Tuning an antibody against a bacterial membrane protein

The target is an apoptosis inducing membrane protein from Pseudomonadota, or possibly one domain of it: MAKYITLDTANDGNVHINTDQILYAETASSTAGDIYLSNGTHKLTVTGTGLTSGFAENVNTALVTAAETSWTNAAVAVSKDGGLVFTSIAIGTV

The starting binder is an antibody Fv: VH: QVQLQQSGDDLVKPGASVKLSCKASGYTFTNHSMDWIKQRPGQGLEWIGRILTLVGYAYYNEIFKGKATLTVDISSSTAYIQLSSLSSEDSAVYFCARRSSDGYSLGYWGQGTSVTVSS VL: DIQMTQSPASLSASVGETVTITCRTSGDIDKELAWYQQKQGKSPQLLVYNANNLADGVPSRFSGSGSVTQYTLKISSLQPEDFGNYYCQHYYKLPLTFGGGTKVEIK

The predicted pose of the binder on its target:
């Protein structure tokens, strides 16, 4: 069963990312967070504000929650706890 | 505040291997990747690789594949580089570095560890 | 891979002079370029990021500029503490690469 985390972004809407495609989330700055993808060559960059307050933690918590769910409720929202705002998301190269 | 404390300098023989450490403090270790950089005496800087600390996945500069192995110990907030089959070309200072809080540049550097490969 | 060609390899200047170091890239790096200062026996220190932003605590006599494939570090009113090596470095994509360095010597 595919599992997803979701990011509620102002510009790109509620974006679903398959958890099998995620290696690692890193807080790059207060305005940028990176989600490294399992293909080893790409990442998603989340643009926002307040991301130093917990971007990496909130993504990783969502990944753990998604992995622990044993049934078909397949999408876990990434928390905005800490005052995080997600504005947009773009694919890029690592 | 962010600090990267590297292990002491090493004198090693050709053909041996060495493992250098970089202990991080002042931030959540698993929230940030760690880069390694080589500098031969009187030479410029070469990027060796980046390790994604939470998962232990590493990206390598192609010229260091087979030479360098990057690992981490999350419980001690320590990154490692192992250098194998040492030769005189491996005599260098090795730095660990973390990306700046203001973006993607390398804003935090360890003090460097000098490796000398004796003939 | 993006190659970084840095010039000059060395320069000598007097205190109070303005010096310019250039970095050319083999492809467009979208201003994802940093400048570092390294004094003898020390770690590199970030001076400029994103081509033209000063890192915290860096004196305003340093400035960066450039776009696409050509970037410049300018040191106005050179001070005795500015001698050392300077490196450009891109972070547009992996692998990260550094320029060959510029040694700045004070007369």
């Amino acid at each position: 069963m595919a599992k997803y985390i979701t990011l509620d972004t102002a510009n790109d809407g509620n974006v679903h990312i398959n958890t099998d495609q995620i290696l690692y989330a890193e807080t790059a700055s207060s305005t940028a967070g990176d989600i490294y993808l399992s293909n080893g060559t790409h990442k998603l960059t989340v643009t926002g504000t307040g991301l130093t307050s917990g971007f990496a933690e909130n993504v990783n918590t969502a990944l753990v929650t998604a992995a622990e769910t044993s049934w078909t409720n397949a999408a876990v929202a990434v928390s905005k706890d800490g005052g995080l705002v997600f504005t947009s998301i773009a694919i890029g190269t690592v | 505040q962010v600090q990267l404390q590297q292990s002491g300098d090493d004198l090693v023989k050709p053909g041996a291997s060495v493992k250098l450490s970089c202990k991080a403090s002042g931030y959540t270790f698993t929230n940030h990747s760690m880069d390694w950089i080589k500098q031969r005496p009187g030479q410029g800087l070469e990027w060796i690789g980046r390790i994604l600390t939470l998962v232990g996945y590493a990206y390598y500069n192609e010229i260091f594949k087979g030479k360098a192995t990057l690992t981490v110990d999350i419980s001690s907030s320590t990154a490692y580089i192992q250098l194998s089959s040492l030769s005189s070309e491996d005599s260098a200072v090795y730095f660990c570095a973390r990306r700046s809080s203001d973006g993607y540049s390398l804003g935090y550097w360890g003090q460097g560890t000098s490796v000398t490969v004796s003939s | 891979d993006i190659q970084m060609t840095q010039s000059p390899a060395s320069l000598s200047a007097s205190v109070g002079e303005t010096v310019t170091i250039t970095c050319r890239t083999s492809g467009d790096i979208d201003k994802e370029l940093a400048w570092y200062q390294q004094k003898q026996g020390k770690s590199p220190q970030l001076l400029v990021y994103n081509a033209n932003n000063l890192a915290d605590g860096v004196p305003s006599r340093f400035s960066g500029s450039g776009s696409v494939t050509q970037y410049t570090l300018k040191i106005s009113s050179l001070q005795p503490e500015d001698f050392g090596n300077y490196y450009c470095q891109h972070y547009y994509k992996l692998p990260l690469t550094f320029g060959g360095g510029t040694k700045v010597e004070i007369k």

The site centers on the target's strand from L23 to S29, with D34 and Y36 on a neighboring strand and A56 and E57 on a helix. The three heavy-chain CDR loops make most of the contacts, while light-chain L94 meets the target's V94. Numbering runs sequentially along each chain.

Nothing here is measured: the structures are computed, and each outcome reflects how a prediction model scores the variant's interface. Every round mutates the baseline, the best design so far.

What do heavy-chain L52M and V55F do together? They give a far poorer predicted binder, with no reliable pose. In the baseline, both CDR-H2 residues rest on the target's L23, and position 52 also reaches its Y24 and Y36. A flexible methionine or a bulky ring may fit this hydrophobic patch badly.

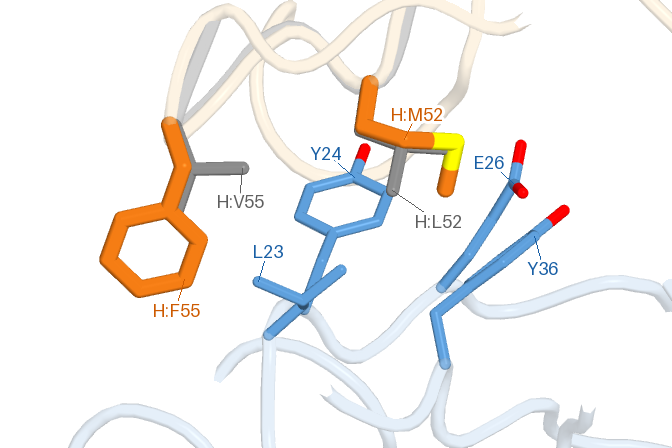
Heavy-chain L52M and V55F overlaid on the baseline pose near the target's L23, Y24 and Y36, with old side chains gray, new ones orange and target residues blue. Each close-up shows one of several predicted models, with close polar atoms joined by dashes; only those that persist from model to model count as bonds in the text.

How do heavy-chain N31W and light-chain L94Y fare? The variant ranks far lower, and the model cannot place it with confidence. Heavy-chain N31 lies against the target's A56 and hydrogen bonds to its E57, while light-chain L94 packs against its V94. Either large ring could be crowding its site.

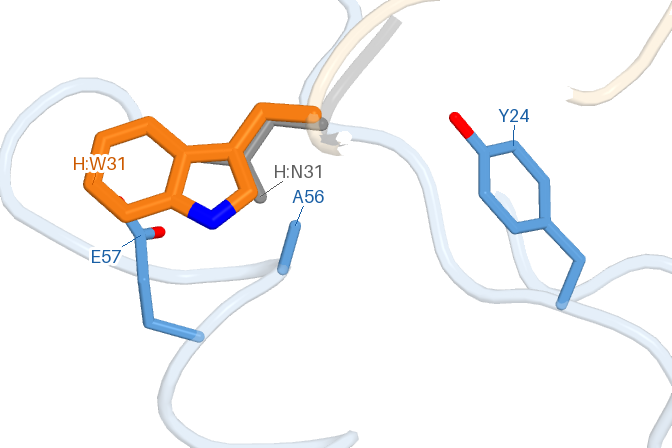
Heavy-chain N31W overlaid on the baseline pose, beside the target's Y24, A56 and E57.

What about heavy-chain N31F with D102S? This pair is superior by the score and becomes the baseline. In CDR-H1, F31 keeps the backbone hydrogen bond to the target's T27 and trades the bond to its E57 for packing against both A56 and E57. Heavy-chain H32 gains packing on the target's T27, and heavy-chain Y59 gains a bond to its G40 backbone. Position 102 only grazes the target's S29 before and after. A flat ring plausibly suits the helix surface, though the two mutations are not tested apart.

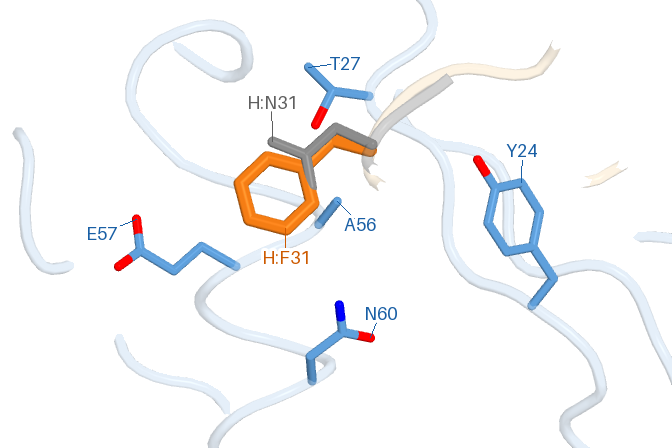
Heavy-chain N31F with the target's T27, A56, E57 and N60.

Where do heavy-chain L54A and Y104F lead? To a much lower rank and no dependable pose. Alanine shortens a CDR-H2 side chain that leans on the target's Y24, and phenylalanine removes the CDR-H3 hydroxyl that bonds to its D34. This round cannot say which loss matters.

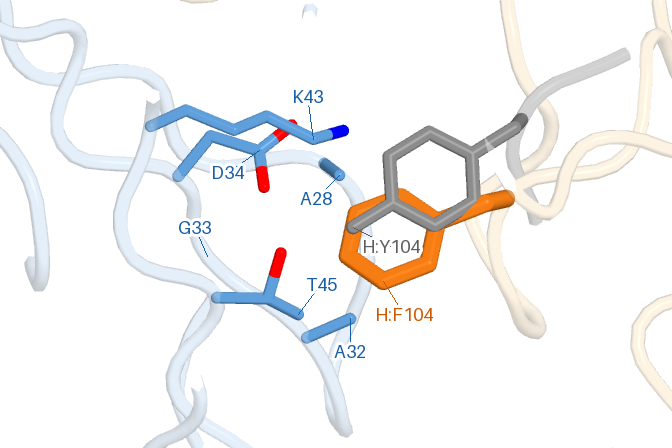
Heavy-chain Y104F among the target's A28, A32, D34 and K43.

What happens with heavy-chain S100G, S101D and S105G, all in CDR-H3? The result is a better predicted binder, and all three carry forward. D101 retains the backbone hydrogen bond to the target's S30 and adds packing on its T52, while heavy-chain R50 gains a bond to the target's Y36. G100 only brushes the target, and position 105 makes no lasting contact either way. The glycines may help the loop settle, but the credit belongs to the trio.

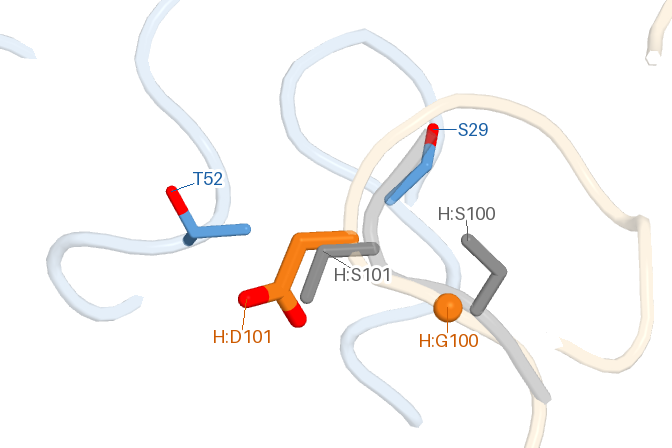
Heavy-chain S101D and S100G near the target's S29 and T52.

How does the design respond to heavy-chain Y57F and R99A? It is far inferior by the score, with no trustworthy pose. R99 forms salt bridges with the target's E26 and D34, which alanine cannot replace. That is the likelier cause, since F57 keeps the ring that packs on the target's L23, but the pairing leaves it unproven.

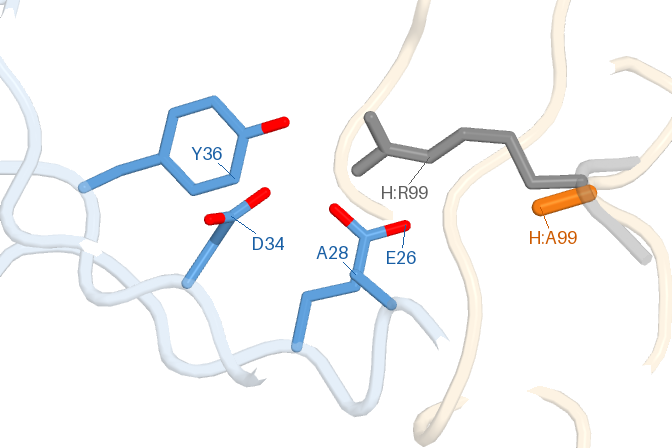
Heavy-chain R99A overlaid on the baseline pose, facing the target's E26, D34 and Y36.

And heavy-chain S33V with G103H? This variant ranks much lower. S33 hydrogen bonds to the target's Y24 and E26, whereas valine merely packs against its E26 and Y36. Heavy-chain R50 and R99 lose their bonds to the target's Y36, and heavy-chain D101 leaves its T52. H103, like the glycine, hardly meets the target. Covering a carboxylate with a nonpolar group is probably costly, although the histidine may contribute.

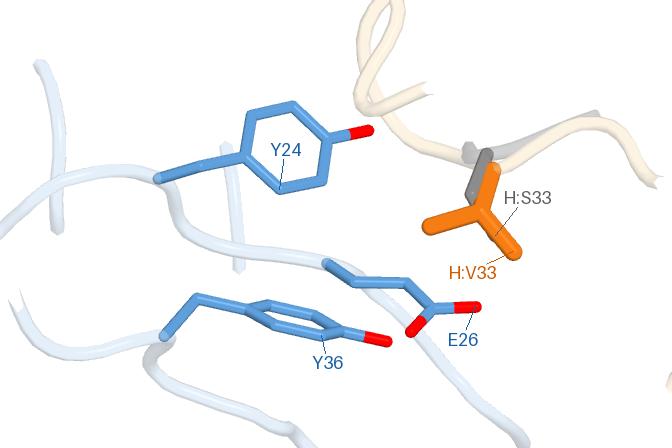
Heavy-chain S33V beside the target's Y24, E26 and Y36.

What does light-chain K93I do alone? The rank is essentially unchanged, so the baseline stays. This CDR-L3 lysine skims the target's T93 and V94, and isoleucine packs on that T93. The extra contact at the rim seems to be worth little.

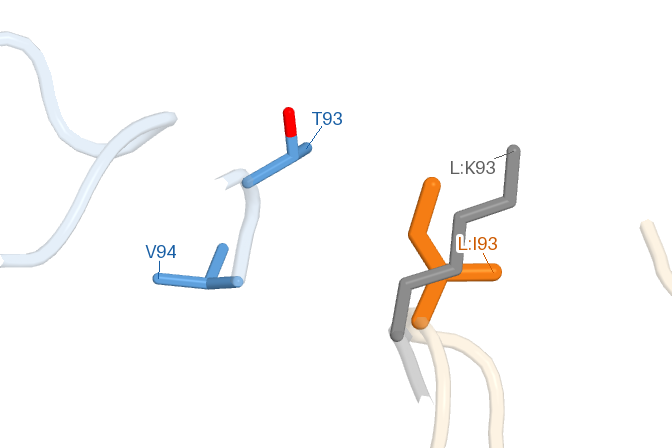
Light-chain K93I next to the target's T93 and V94.

How does light-chain K93L compare? It is level with the baseline by the score and is not kept. Leucine skims the same two target residues as lysine, which suggests the positive charge does little here.

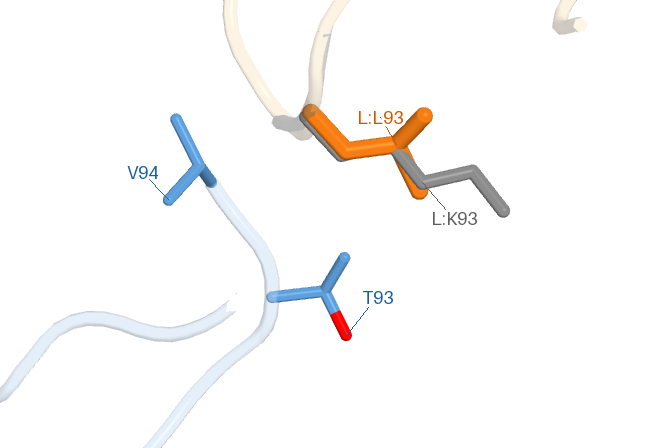
Light-chain K93L alongside the target's T93 and V94.

What comes of heavy-chain G103S? It ranks higher and joins the baseline. The contacts do not explain why: serine, like glycine, only brushes the target's A28 and S29, and heavy-chain R99 loses its bond to the target's Y36. Serine may restrain CDR-H3 in a useful shape.

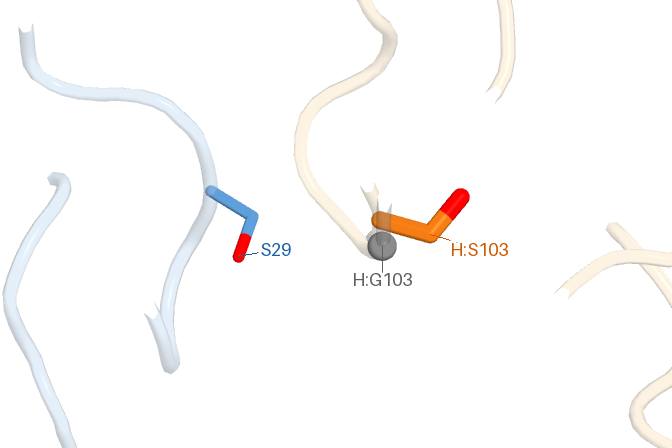
Heavy-chain G103S close to the target's S29.

What is the effect of heavy-chain Y59N and D101K? They make a much poorer predicted binder that the model cannot dock reliably. Y59 spans the target's Y36, G40 and V94, a reach that asparagine lacks. Lysine reverses the charge at position 101, beside the target's S30 and T52. Either could be responsible.

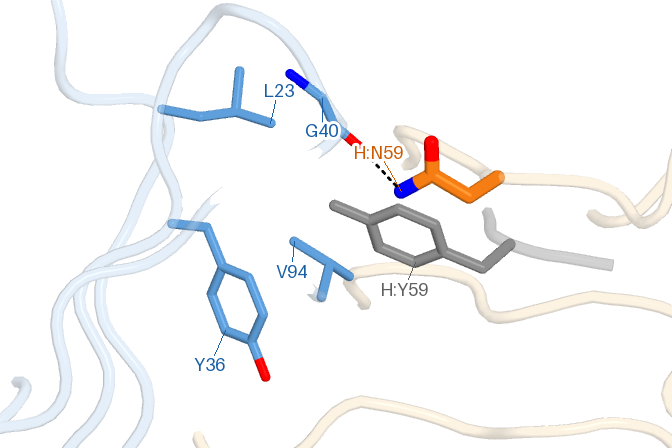
Heavy-chain Y59N with the target's Y36, G40 and V94.

How do heavy-chain Y59S and Y104F perform with light-chain K93N? The trio is far inferior by the score and has no settled pose. Serine removes the broad ring at position 59, phenylalanine drops the bond to the target's D34, and asparagine replaces a lysine with little contact. The lost ring is a plausible culprit, though not an isolated one.

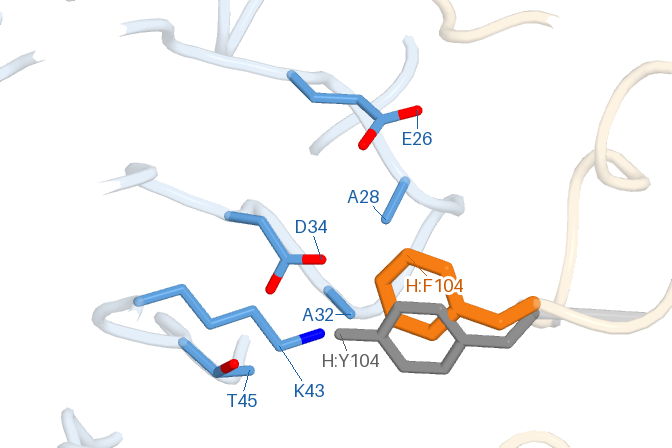
Heavy-chain Y104F overlaid on the baseline pose, near the target's A28, A32 and D34.

What about light-chain K93T and L94V? The pair ranks far lower. Threonine adds hydrogen bonds to the target's T93 and V94, and the new valine keeps leucine's backbone bond and packing with that V94. The contacts therefore do not account for the drop. Two adjacent beta-branched residues might strain CDR-L3.

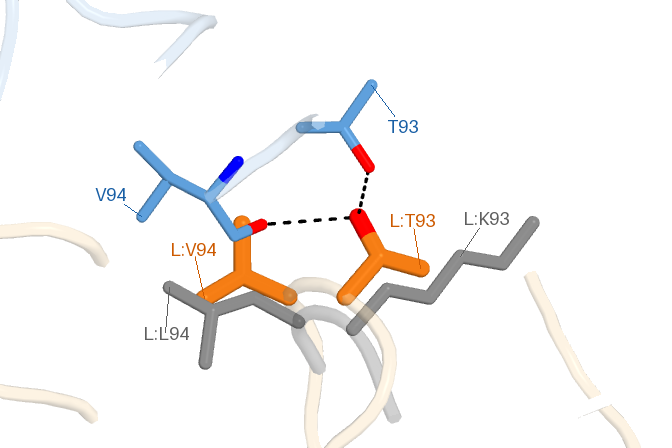
Light-chain L94V and K93T opposite the target's T93 and V94.

What does heavy-chain Y104G change? By the score, very little, and the baseline stands. Tyrosine packs on the target's A28, A32 and D34 and hydrogen bonds to that aspartate, while glycine holds no steady contact. This well-connected side chain appears dispensable. That shifts suspicion toward the mutations that accompanied Y104F, although phenylalanine is not tested alone.

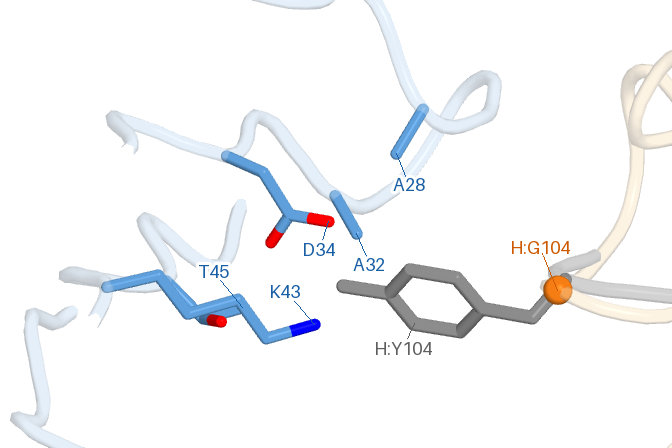
Heavy-chain Y104G by the target's A28, A32 and D34.

How do heavy-chain L52A and Y59F turn out? They yield a far poorer predicted binder with an uncertain pose. Alanine gives up most of the side chain lying across the target's L23, Y24 and Y36. Phenylalanine keeps the ring at position 59 but lacks the hydroxyl to bond with the target's G40 backbone. Both losses may count.

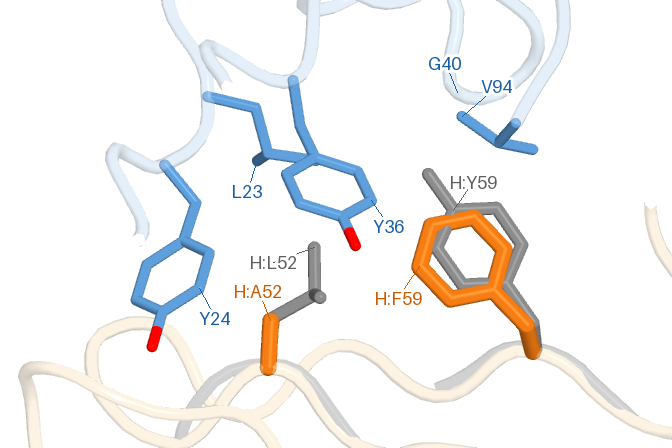
Heavy-chain Y59F and L52A overlaid on the baseline pose, with the target's L23, Y24, Y36 and G40.

Where does heavy-chain Y104Q land? It ranks about even with the baseline and is not adopted. Glutamine keeps only the packing on the target's A32, while heavy-chain R99 gains contact with its A28. As with glycine, losing the bond to the target's D34 seems tolerable, perhaps because R99 already pairs with it.

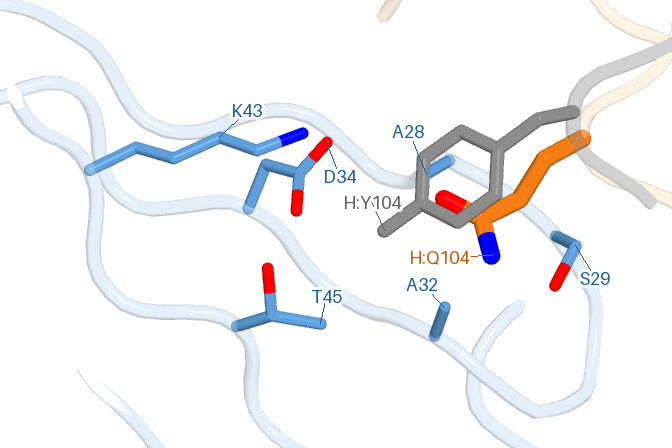
Heavy-chain Y104Q near the target's A28, A32 and D34.

What follows from heavy-chain L54F, Y59P and D101K? The variant is far inferior by the score, and no convincing pose emerges. Phenylalanine adds bulk against the target's Y24, proline removes the ring spanning its Y36, G40 and V94, and lysine flips the charge near its T52. Any of the three could disrupt the fit.

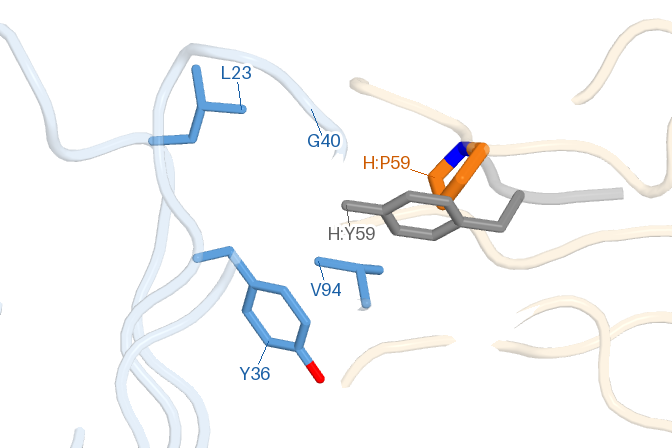
Heavy-chain Y59P with the target's L23, Y36, G40 and V94.

The best design carries heavy-chain N31F, S100G, S101D, D102S, G103S and S105G. It ranks far above the start, and its predicted interface is confident: VH: QVQLQQSGDDLVKPGASVKLSCKASGYTFTFHSMDWIKQRPGQGLEWIGRILTLVGYAYYNEIFKGKATLTVDISSSTAYIQLSSLSSEDSAVYFCARRGDSSYGLGYWGQGTSVTVSS VL: DIQMTQSPASLSASVGETVTITCRTSGDIDKELAWYQQKQGKSPQLLVYNANNLADGVPSRFSGSGSVTQYTLKISSLQPEDFGNYYCQHYYKLPLTFGGGTKVEIK

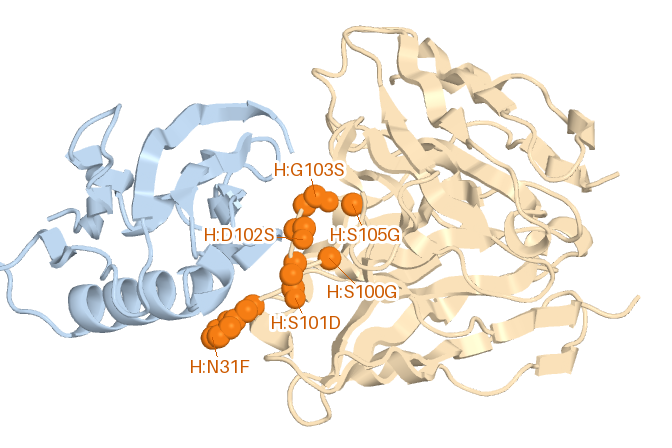
The whole final complex, with the target pale blue, the binder pale orange and the mutated side chains as orange spheres.

So what does this target want? The predictions favor a CDR-H1 that hydrogen bonds along the target's Y24 to T27 strand, with phenylalanine at heavy-chain 31 against the helix and a small polar serine at heavy-chain 33. They favor heavy-chain R99 facing the target's acidic E26 and D34. The target's hydrophobic L23, Y24 and Y36 suit the aliphatic heavy-chain L52, L54 and V55, flanked by the rings of Y57 and Y59, while light-chain L94 covers the target's V94. These preferences come from grouped mutations, so each is an inference.

In CDR-H3, the predictions favor small residues around heavy-chain D101, with serine at 103 the one gain shown by a lone mutation. Heavy-chain 104 tolerates glycine or glutamine, and light-chain 93 tolerates isoleucine or leucine. The changes to avoid, as far as the predictions go, are reshaping the CDR-H2 side chains, replacing light-chain L94, putting lysine at heavy-chain 101 and stripping the target's E26 of its polar partners.